# Fitting a Nanobody to Pantetheine-Phosphate Adenylyltransferase

A tryptophan, bearing the largest side chain in the standard set, sits among acidic residues on one helix of our target. The protein is pantetheine-phosphate adenylyltransferase from Actinomycetaceae, an enzyme of coenzyme A biosynthesis, and the binder is a 120-residue nanobody.

Target sequence: MVTALFPGSFDPVTNGHLDLITRAAQIFDHVVVAVGFNMAKPGWMSVAQRVELLRRTVEDQLELDNVSVGQFEGLTTDYAEHVGATVIIKGSRSSADWEWEYTQAAVNRKLSGIDTLILPADSQWATLSSSIVRELARYGAPLEGLVPPLVAAAIDGRHSELSQQSNASTLDLEEAKDREDGAGKQRPVS

Starting nanobody: QVQLQESGGGLVQPGGSLRLSCAASGSISDFDLVGWYRQAPGKQREQVATILSSGKTVYADSVKGRFTISRDNAKNTVYLQMNSLKPEDTAVYYCNAKDYEDAFDSTNSWGQGTQVTVSS

Co-folded model of the target and the binder:
């Protein structure tokens, strides 16, 4: 049984990430896709939203039963040990990406002895990144074919909420509608 | 974007010491990995010393026991104390700050480098 860890910010997840996740799921017995975060640097999407979008995309769109989604703060190698992963998976789009990933892999190996498998990205994803998606979203550009449909819908929802917020003095979020005593009781999805 | 500025390089005799400083224009606690890399002429850039947000440190084997990385978050500065310097330590030293990322998302800041030359 070999478990691999695929760490990233996934802010948001893109179709380039999905390609790597799918390929990793065909190689390893189990893949943990993990959202790494730094509490001092808030992301574009909340960690909870990134995890939920990943989980639904993996389960509903990719229909992969050997992939789970997690989150962590701190060292990737500590989280790898926590989940029983013996290999870290990363992708590379270019020679510059290779030097970067090589450097991180070397640090991680020194920290824990855990090796990194670096997968070449499919050429159709060579220029796709979460940063480009965020920039396109800022200008309202189409995201079809770049991100999962659930991610595109979530981004459209952000624009709709911001428009409605300009028309209302009070933003009444879903937390104000938590009316059940068991609201903190949730079914884990992994 | 965080700007990084190295200082403290120079010419030193074998066995000597130097302290490199890297001043950041923003908070270095915002980054997951901060550290020092070096590049000698005709060679690839290599990791020298890295300090993680947890405070854990990682050194290249060739410098372990001789170099010490530290940081001062209040001053947004990272330091490299280099002792027992050898001619093979001659290189341009670069400061680097980066976040956890996948292959398609790089949050990575480099300084312009500072020359360290160890020769008699």
């Amino acid at each position: 049984m070999v478990t691999a860890l695929f760490p990233g910010s996934f802010d948001p997840v893109t179709n380039g990430h999905l390609d790597l996740i799918t390929r990793a799921a065909q190689i390893f017995d189990h893949v943990v896709v993990a959202v790494g975060f730094n509490m001092a640097k808030p992301g574009w999407m909340s960690v909870a939203q990134r995890v939920e979008l990943l989980r639904r995309t993996v389960e509903d769109q990719l229909e992969l039963d050997n992939v789970s989604v997690g989150q962590f703060e701190g060292l990737t190698t500590d989280y790898a040990e926590h989940v029983g992963a013996t290999v870290i998976i990363k992708g590379s789009r270019s020679s510059a990406d290779w030097e970067w990933e090589y450097t991180q892999a070397a640090v991680n190996r020194k920290l824990s002895g855990i090796d990194t498998l670096i997968l070449p990205a499919d050429s159709q994803w060579a220029t796709l990144s979460s940063s480009i998606v965020r920039e396109l979203a800022r200008y309202g550009a189409p995201l079809e074919g770049l991100v999962p449909p659930l991610v595109a819908a979530a981004i459209d929802g952000r624009h709709s909420e911001l428009s409605q917020q300009s028309n209302a003095s009070t933003l009444d979020l879903e937390e104000a509608k938590d009316r059940e005593d068991g609201a903190g009781k949730q079914r884990p999805v992994s | 974007q965080v700007q990084l500025q190295e200082s403290g390089g120079g010419l030193v005799q074998p066995g000597g010491s130097l302290r490199l400083s890297c001043a950041a224009s923003g908070s270095i606690s915002d980054f997951d990995l901060v550290g020092w890399y070096r590049q000698a002429p005709g060679k690839q850039r290599e990791q020298v010393a890295t300090i993680l947000s947890s405070g854990k440190t990682v050194y290249a084997d060739s410098v372990k026991g001789r170099f010490t990385i530290s940081r001062d978050n209040a001053k947004n500065t990272v330091y490299l104390q280099m002792n027992s310097l050898k001619p093979e330590d001659t290189a341009v030293y670069y400061c680097n700050a980066k976040d956890y990322e996948d292959a398609f998302d790089s949050t990575n800041s480099w300084g312009q480098g500072t020359q360290v030359t160890v020769s008699s």

Every structure and binding verdict here is computed, not measured. Each variant makes one substitution in the parent, the best design so far. Numbering runs sequentially along each chain rather than following an antibody scheme.

## CDR2 and the far half of CDR3

Problem: Is V58T, in the binder's CDR2, predicted to help, hurt or be neutral?

Solution: It is predicted to hurt, so Val58 stays. Threonine swaps one of valine's methyl groups for a hydroxyl. Neither design docks convincingly, so there are no reliable contacts to explain the drop.

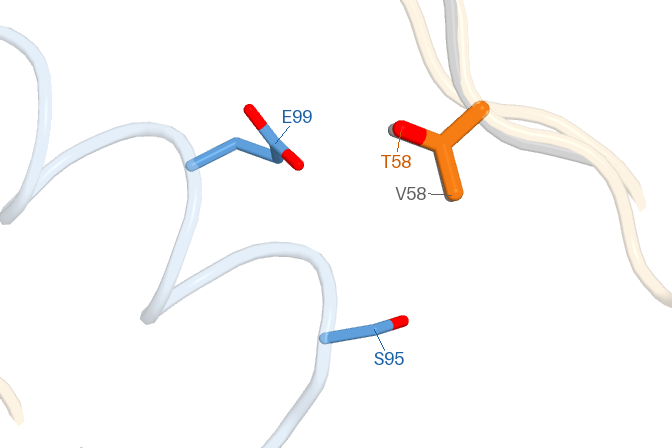
V58T near target Ser95 and Glu99, with the old binder laid onto the new pose, the old side chain in gray, the new in orange and target residues in blue. Each close-up shows one of several predicted models, with close polar atoms joined by dashes; the text goes by what most predictions agree on, which may be fewer bonds.

Problem: Will F104W, in CDR3, let the modelled binder engage the target more strongly?

Solution: No, about as strongly, by prediction. The placement is uncertain with either ring, so we learn little about the fit. Phe104 remains.

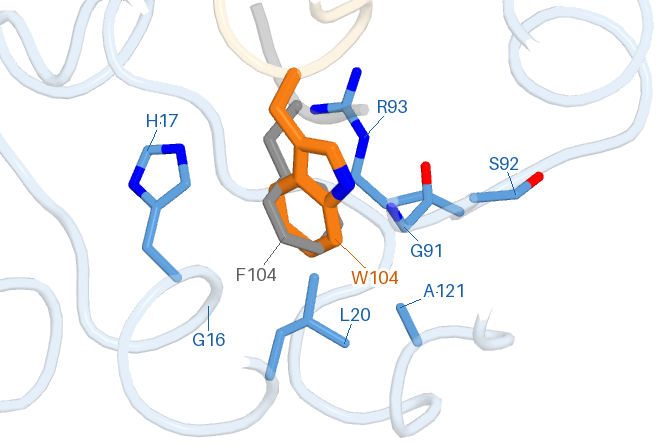
F104W with target Gly16, His17, Leu20 and Arg93.

Problem: Is the CDR3 variant T107D expected to bind less well than the parent?

Solution: No, far better binding is predicted. With Thr107 the binder has no settled position. With Asp107 it docks, forming a salt bridge to target Arg93 and a hydrogen bond to target Ser129. Pairing a carboxylate with that arginine plausibly anchors the loop. This variant becomes the parent.

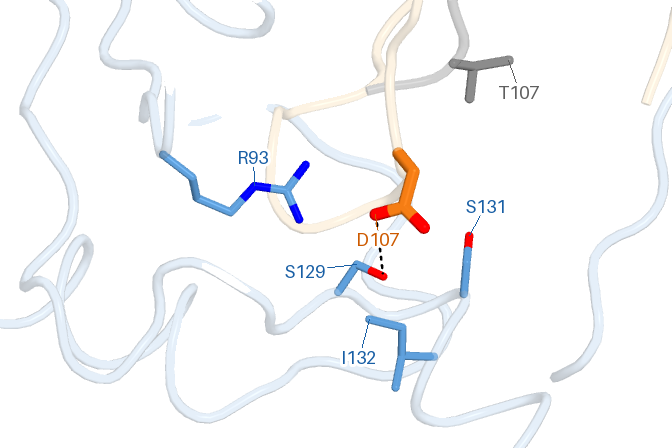
T107D with target Arg93, Ser129 and Ser131, the old binder laid onto the new pose.

Problem: How does A103G, in CDR3, rate: helpful, harmful or neutral?

Solution: Very harmful, in the prediction. Binder Ala103 rests against target Asp97, while its backbone hydrogen-bonds to target Arg93 and Glu101. With glycine, the docking becomes unreliable again. Losing the methyl group removes packing and probably loosens the loop, so alanine stays.

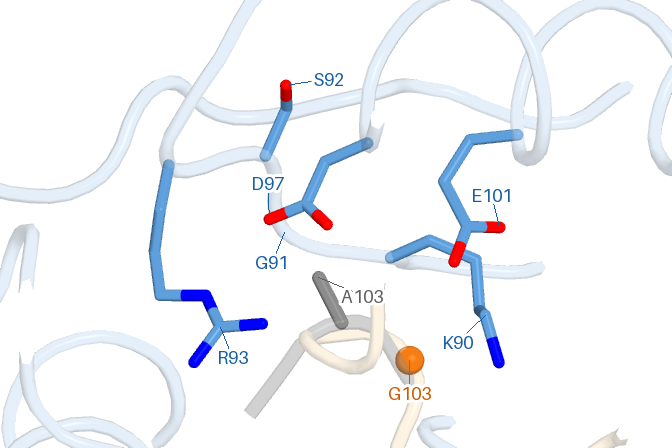
A103G with target Arg93, Asp97 and Glu101.

## CDR1 and the end of CDR3

Problem: Will F31L, in CDR1, give a stronger predicted grip on the target?

Solution: No, a weaker one is predicted, and Phe31 stays. Both side chains only graze target Asn38 and Lys41, so the local contacts offer no explanation. Farther away, binder Asp102 leaves target Phe6, Lys90 and Gly91 for His17, and binder Arg45 meets target Glu99. The effect may be indirect.

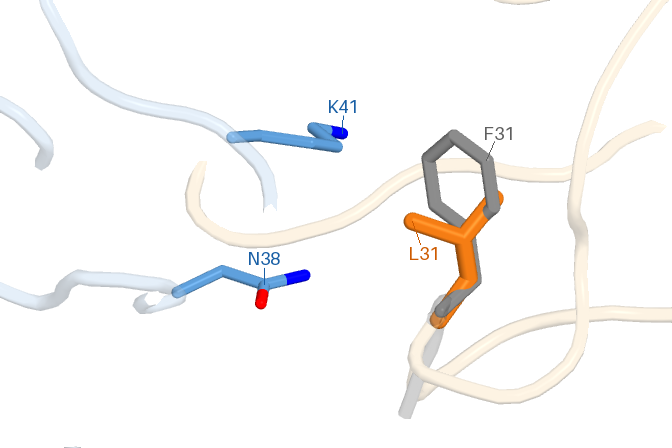
F31L with target Asn38 and Lys41.

Problem: Is F31Y, at the same CDR1 position, predicted to bind less well than the parent?

Solution: Yes, much weaker binding is expected. Tyrosine adds only a hydroxyl, yet the light touch on target Asn38 and Lys41 gives way to an uncertain placement of the whole binder. Since leucine also falls short, Phe31 may help shape the nanobody's own loops. It is kept.

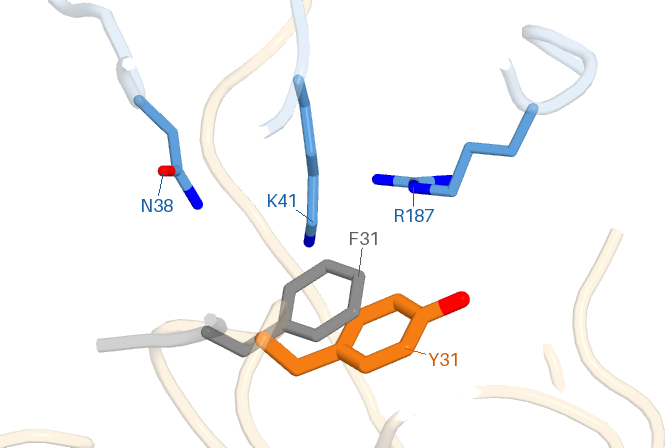
F31Y with target Asn38, Lys41 and Arg187.

Problem: Does N108D, late in CDR3, help, hurt or change nothing?

Solution: It is predicted to hurt badly. Binder Asn108 lies against target Trp100, and with aspartate no dependable docking remains. That tryptophan is flanked by target Asp97, Glu99 and Glu101, which may repel an added negative charge. Asn108 stays.

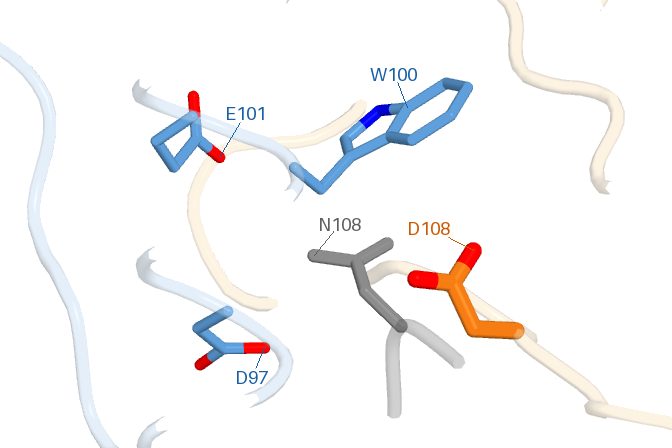
N108D with target Asp97, Trp100 and Glu101.

Problem: Will D32E, in CDR1, make the binder engage more strongly in the prediction?

Solution: Yes, more strongly, as modelled. Binder Asp32 just brushes target Gly74. Glutamate, one methylene longer, lies against target Leu75 and hydrogen-bonds to both the backbone and side chain of Thr76, so reach is the likely advantage.

Elsewhere, binder Tyr100 and Phe104 gain backbone hydrogen bonds to target Ser9 and Ser130, respectively, while binder Asp107 loses its bond to target Ser129. The new parent carries T107D and D32E.

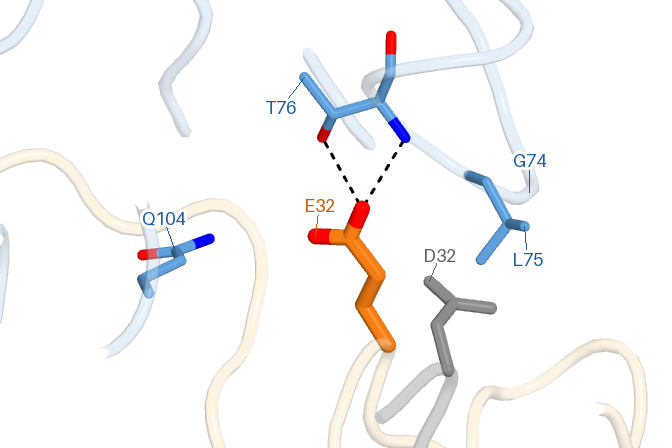
D32E with target Gly74, Leu75 and Thr76.

## The middle of CDR3

Problem: On this parent, is F104W expected to bind less well?

Solution: No, comparable binding is predicted. Binder Phe104 occupies a pocket formed by target Gly16, His17, Leu20, Arg93, Ala121 and Trp125. Tryptophan keeps most of these neighbours and the backbone bonding to target Ser130, trading Trp125 for Gly91. The pocket seems to accept a larger ring without rewarding it, and Phe104 is retained.

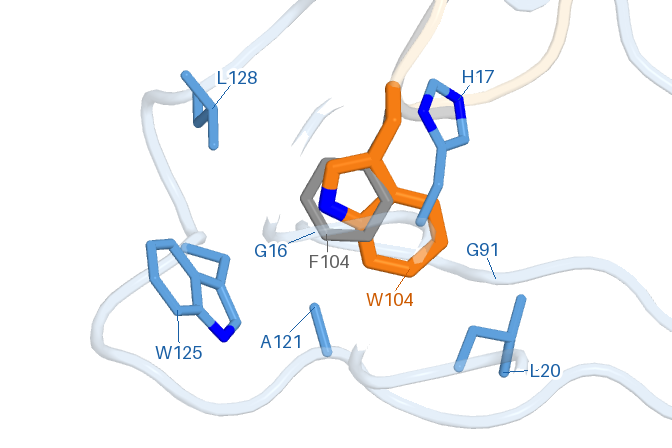
F104W with target His17, Leu20, Gly91, Ala121 and Trp125.

Problem: With Glu32 now in the binder, is A103G helpful, harmful or neutral?

Solution: Very harmful, by prediction. Binder Ala103 nestles against target Gly91 and Asp97, with a backbone hydrogen bond to Arg93. Glycine loses that bond and only skims the surface, and the distant salt bridge from binder Asp61 to target Lys110 also disappears. A side chain here appears to help seat the loop, so Ala103 stays.

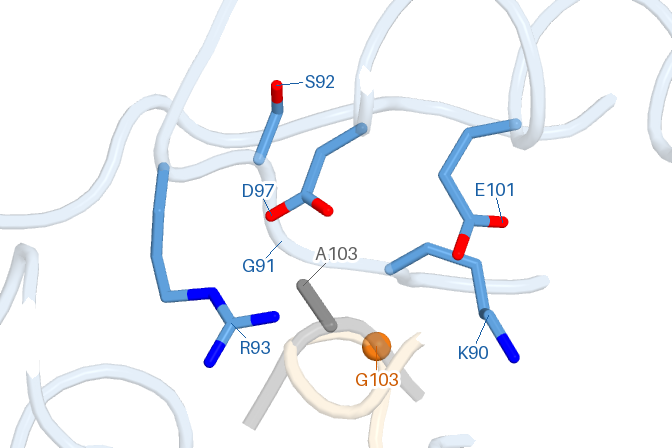
A103G with target Gly91, Arg93 and Asp97.

Problem: Will D99S, in CDR3, strengthen the binder's computed hold?

Solution: No, the predicted hold is about the same. Binder Asp99 forms a salt bridge with target Lys41, whereas serine merely brushes target Gln104. The bridge may be worth little, or a new backbone bond between binder Tyr100 and target Gly8 may compensate. The parent is unchanged.

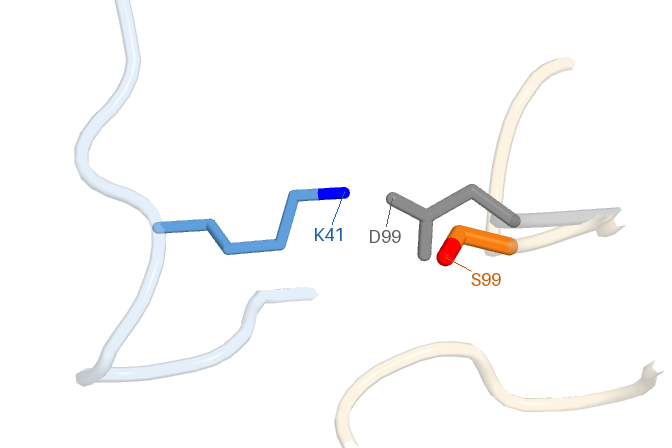
D99S with target Lys41.

Problem: Is the CDR3 variant D105T predicted to bind less well than the parent?

Solution: Yes, far weaker binding is expected. Binder Asp105 tucks against target Gly8 and Ser9, hydrogen-bonding to the backbone of Ser9 and Phe10 and the side chains of Ser9 and His17. Such a cluster of donors suits a carboxylate, and threonine probably cannot satisfy it.

The binder shifts, leaving Thr105 against target Trp100 and Glu101 and breaking the bonds from binder Glu32 to target Thr76. Asp105 stays.

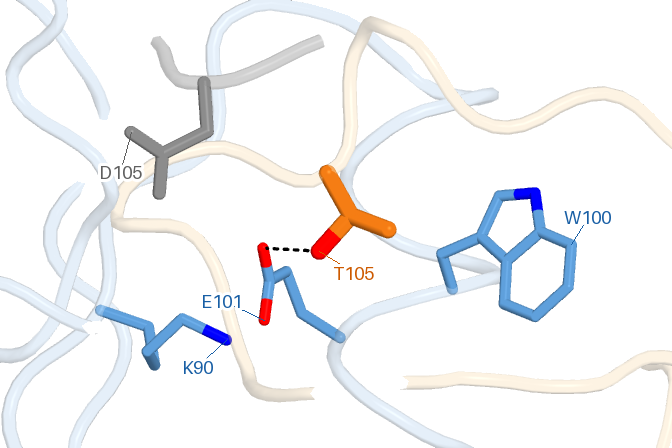
D105T with target Lys90, Trp100 and Glu101, the old binder laid onto the new pose.

## CDR2 and the near half of CDR3

Problem: Is S54T, in CDR2, a help, a hindrance or neutral?

Solution: Neutral, in the prediction. Binder Ser54 hardly reaches target Leu75, and threonine's extra methyl group makes fuller contact. That patch is apparently too small to matter, so Ser54 remains.

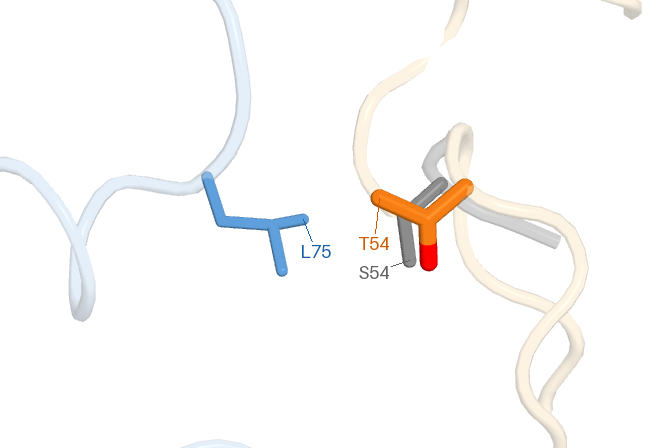
S54T with target Leu75.

Problem: Will A103S, in CDR3, let the modelled binder engage more strongly?

Solution: No, about as strongly, as computed. Like alanine, serine contacts target Asp97 and keeps the backbone bond to Arg93. It adds hydrogen bonds to target Gly91 and Glu101, but the binder's own Glu101 loses its bonds to target Ser9 and Lys90. Gains and losses may cancel, and Ala103 is kept.

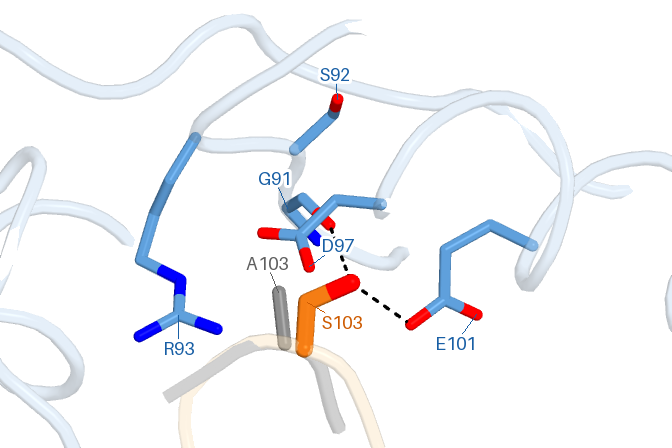
A103S with target Gly91, Arg93, Asp97 and Glu101.

Problem: Is K98Y, early in CDR3, expected to bind less well than the parent?

Solution: Yes, much weaker binding is predicted. Binder Lys98 runs along target Trp100 and Gln104, hydrogen-bonding to the Trp100 backbone and to Thr103. Tyrosine keeps only the Gln104 contact, and binder Asp61 loses its salt bridge to target Lys110. A rigid, neutral ring likely cannot reach the same acceptors as a flexible, charged chain. The substitution is dropped.

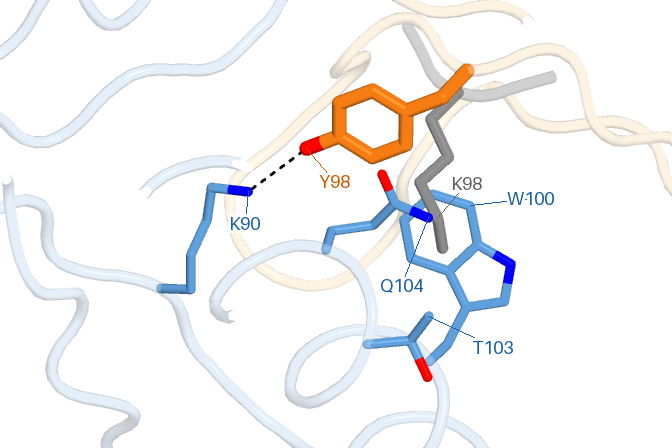
K98Y with target Trp100, Thr103 and Gln104.

Problem: How does K98R, at the same position, rate: helpful, harmful or neutral?

Solution: Helpful, by prediction, and it becomes the parent. Arginine reproduces lysine's packing against target Trp100 and Gln104 and its hydrogen bonds to the Trp100 backbone and Thr103. The contacts alone therefore do not explain the gain, though the broad guanidinium group may meet those partners with better geometry.

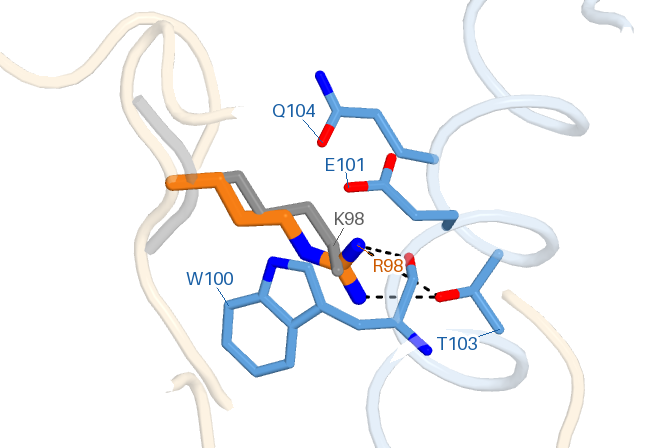
K98R with target Trp100, Thr103 and Gln104.

## The whole interface

The best design overall carries T107D, D32E and K98R. Its modelled interface is confident, and it is predicted to bind far better than the starting nanobody.

Final nanobody: QVQLQESGGGLVQPGGSLRLSCAASGSISDFELVGWYRQAPGKQREQVATILSSGKTVYADSVKGRFTISRDNAKNTVYLQMNSLKPEDTAVYYCNARDYEDAFDSDNSWGQGTQVTVSS

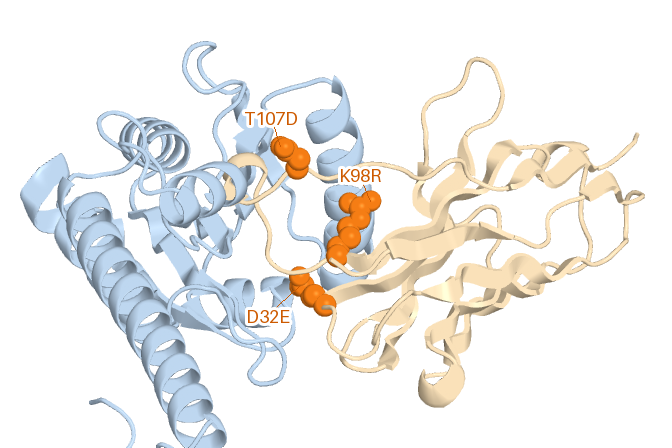
The final complex, with the target in pale blue, the binder in pale orange and the side chains that differ from the start as orange spheres.

The predictions favor a binder that leads with CDR3 and places its acids precisely. Binder Asp107 pairs with target Arg93, and binder Asp105 meets the donors around target Ser9, Phe10 and His17. In CDR1, Glu32 has the length to reach target Thr76.

Binder position 98 does best with a long, positively charged side chain against target Trp100 and Thr103, arginine ahead of lysine. Position 103 suits a small residue, alanine or serine. At position 104, either phenylalanine or tryptophan fits the pocket by target His17 and Leu20. Binder Val58 and Leu52 add hydrophobic contact with target Leu111, although Leu52 is never varied.

The same predictions argue against glycine at binder position 103, threonine at 105, tyrosine at 98, aspartate at 108, and leucine or tyrosine in place of Phe31. Threonine at 58 also fares worse, though only in a design whose docking is uncertain. S54T and D99S make little predicted difference, so a contact gained or lost is not enough to judge a substitution.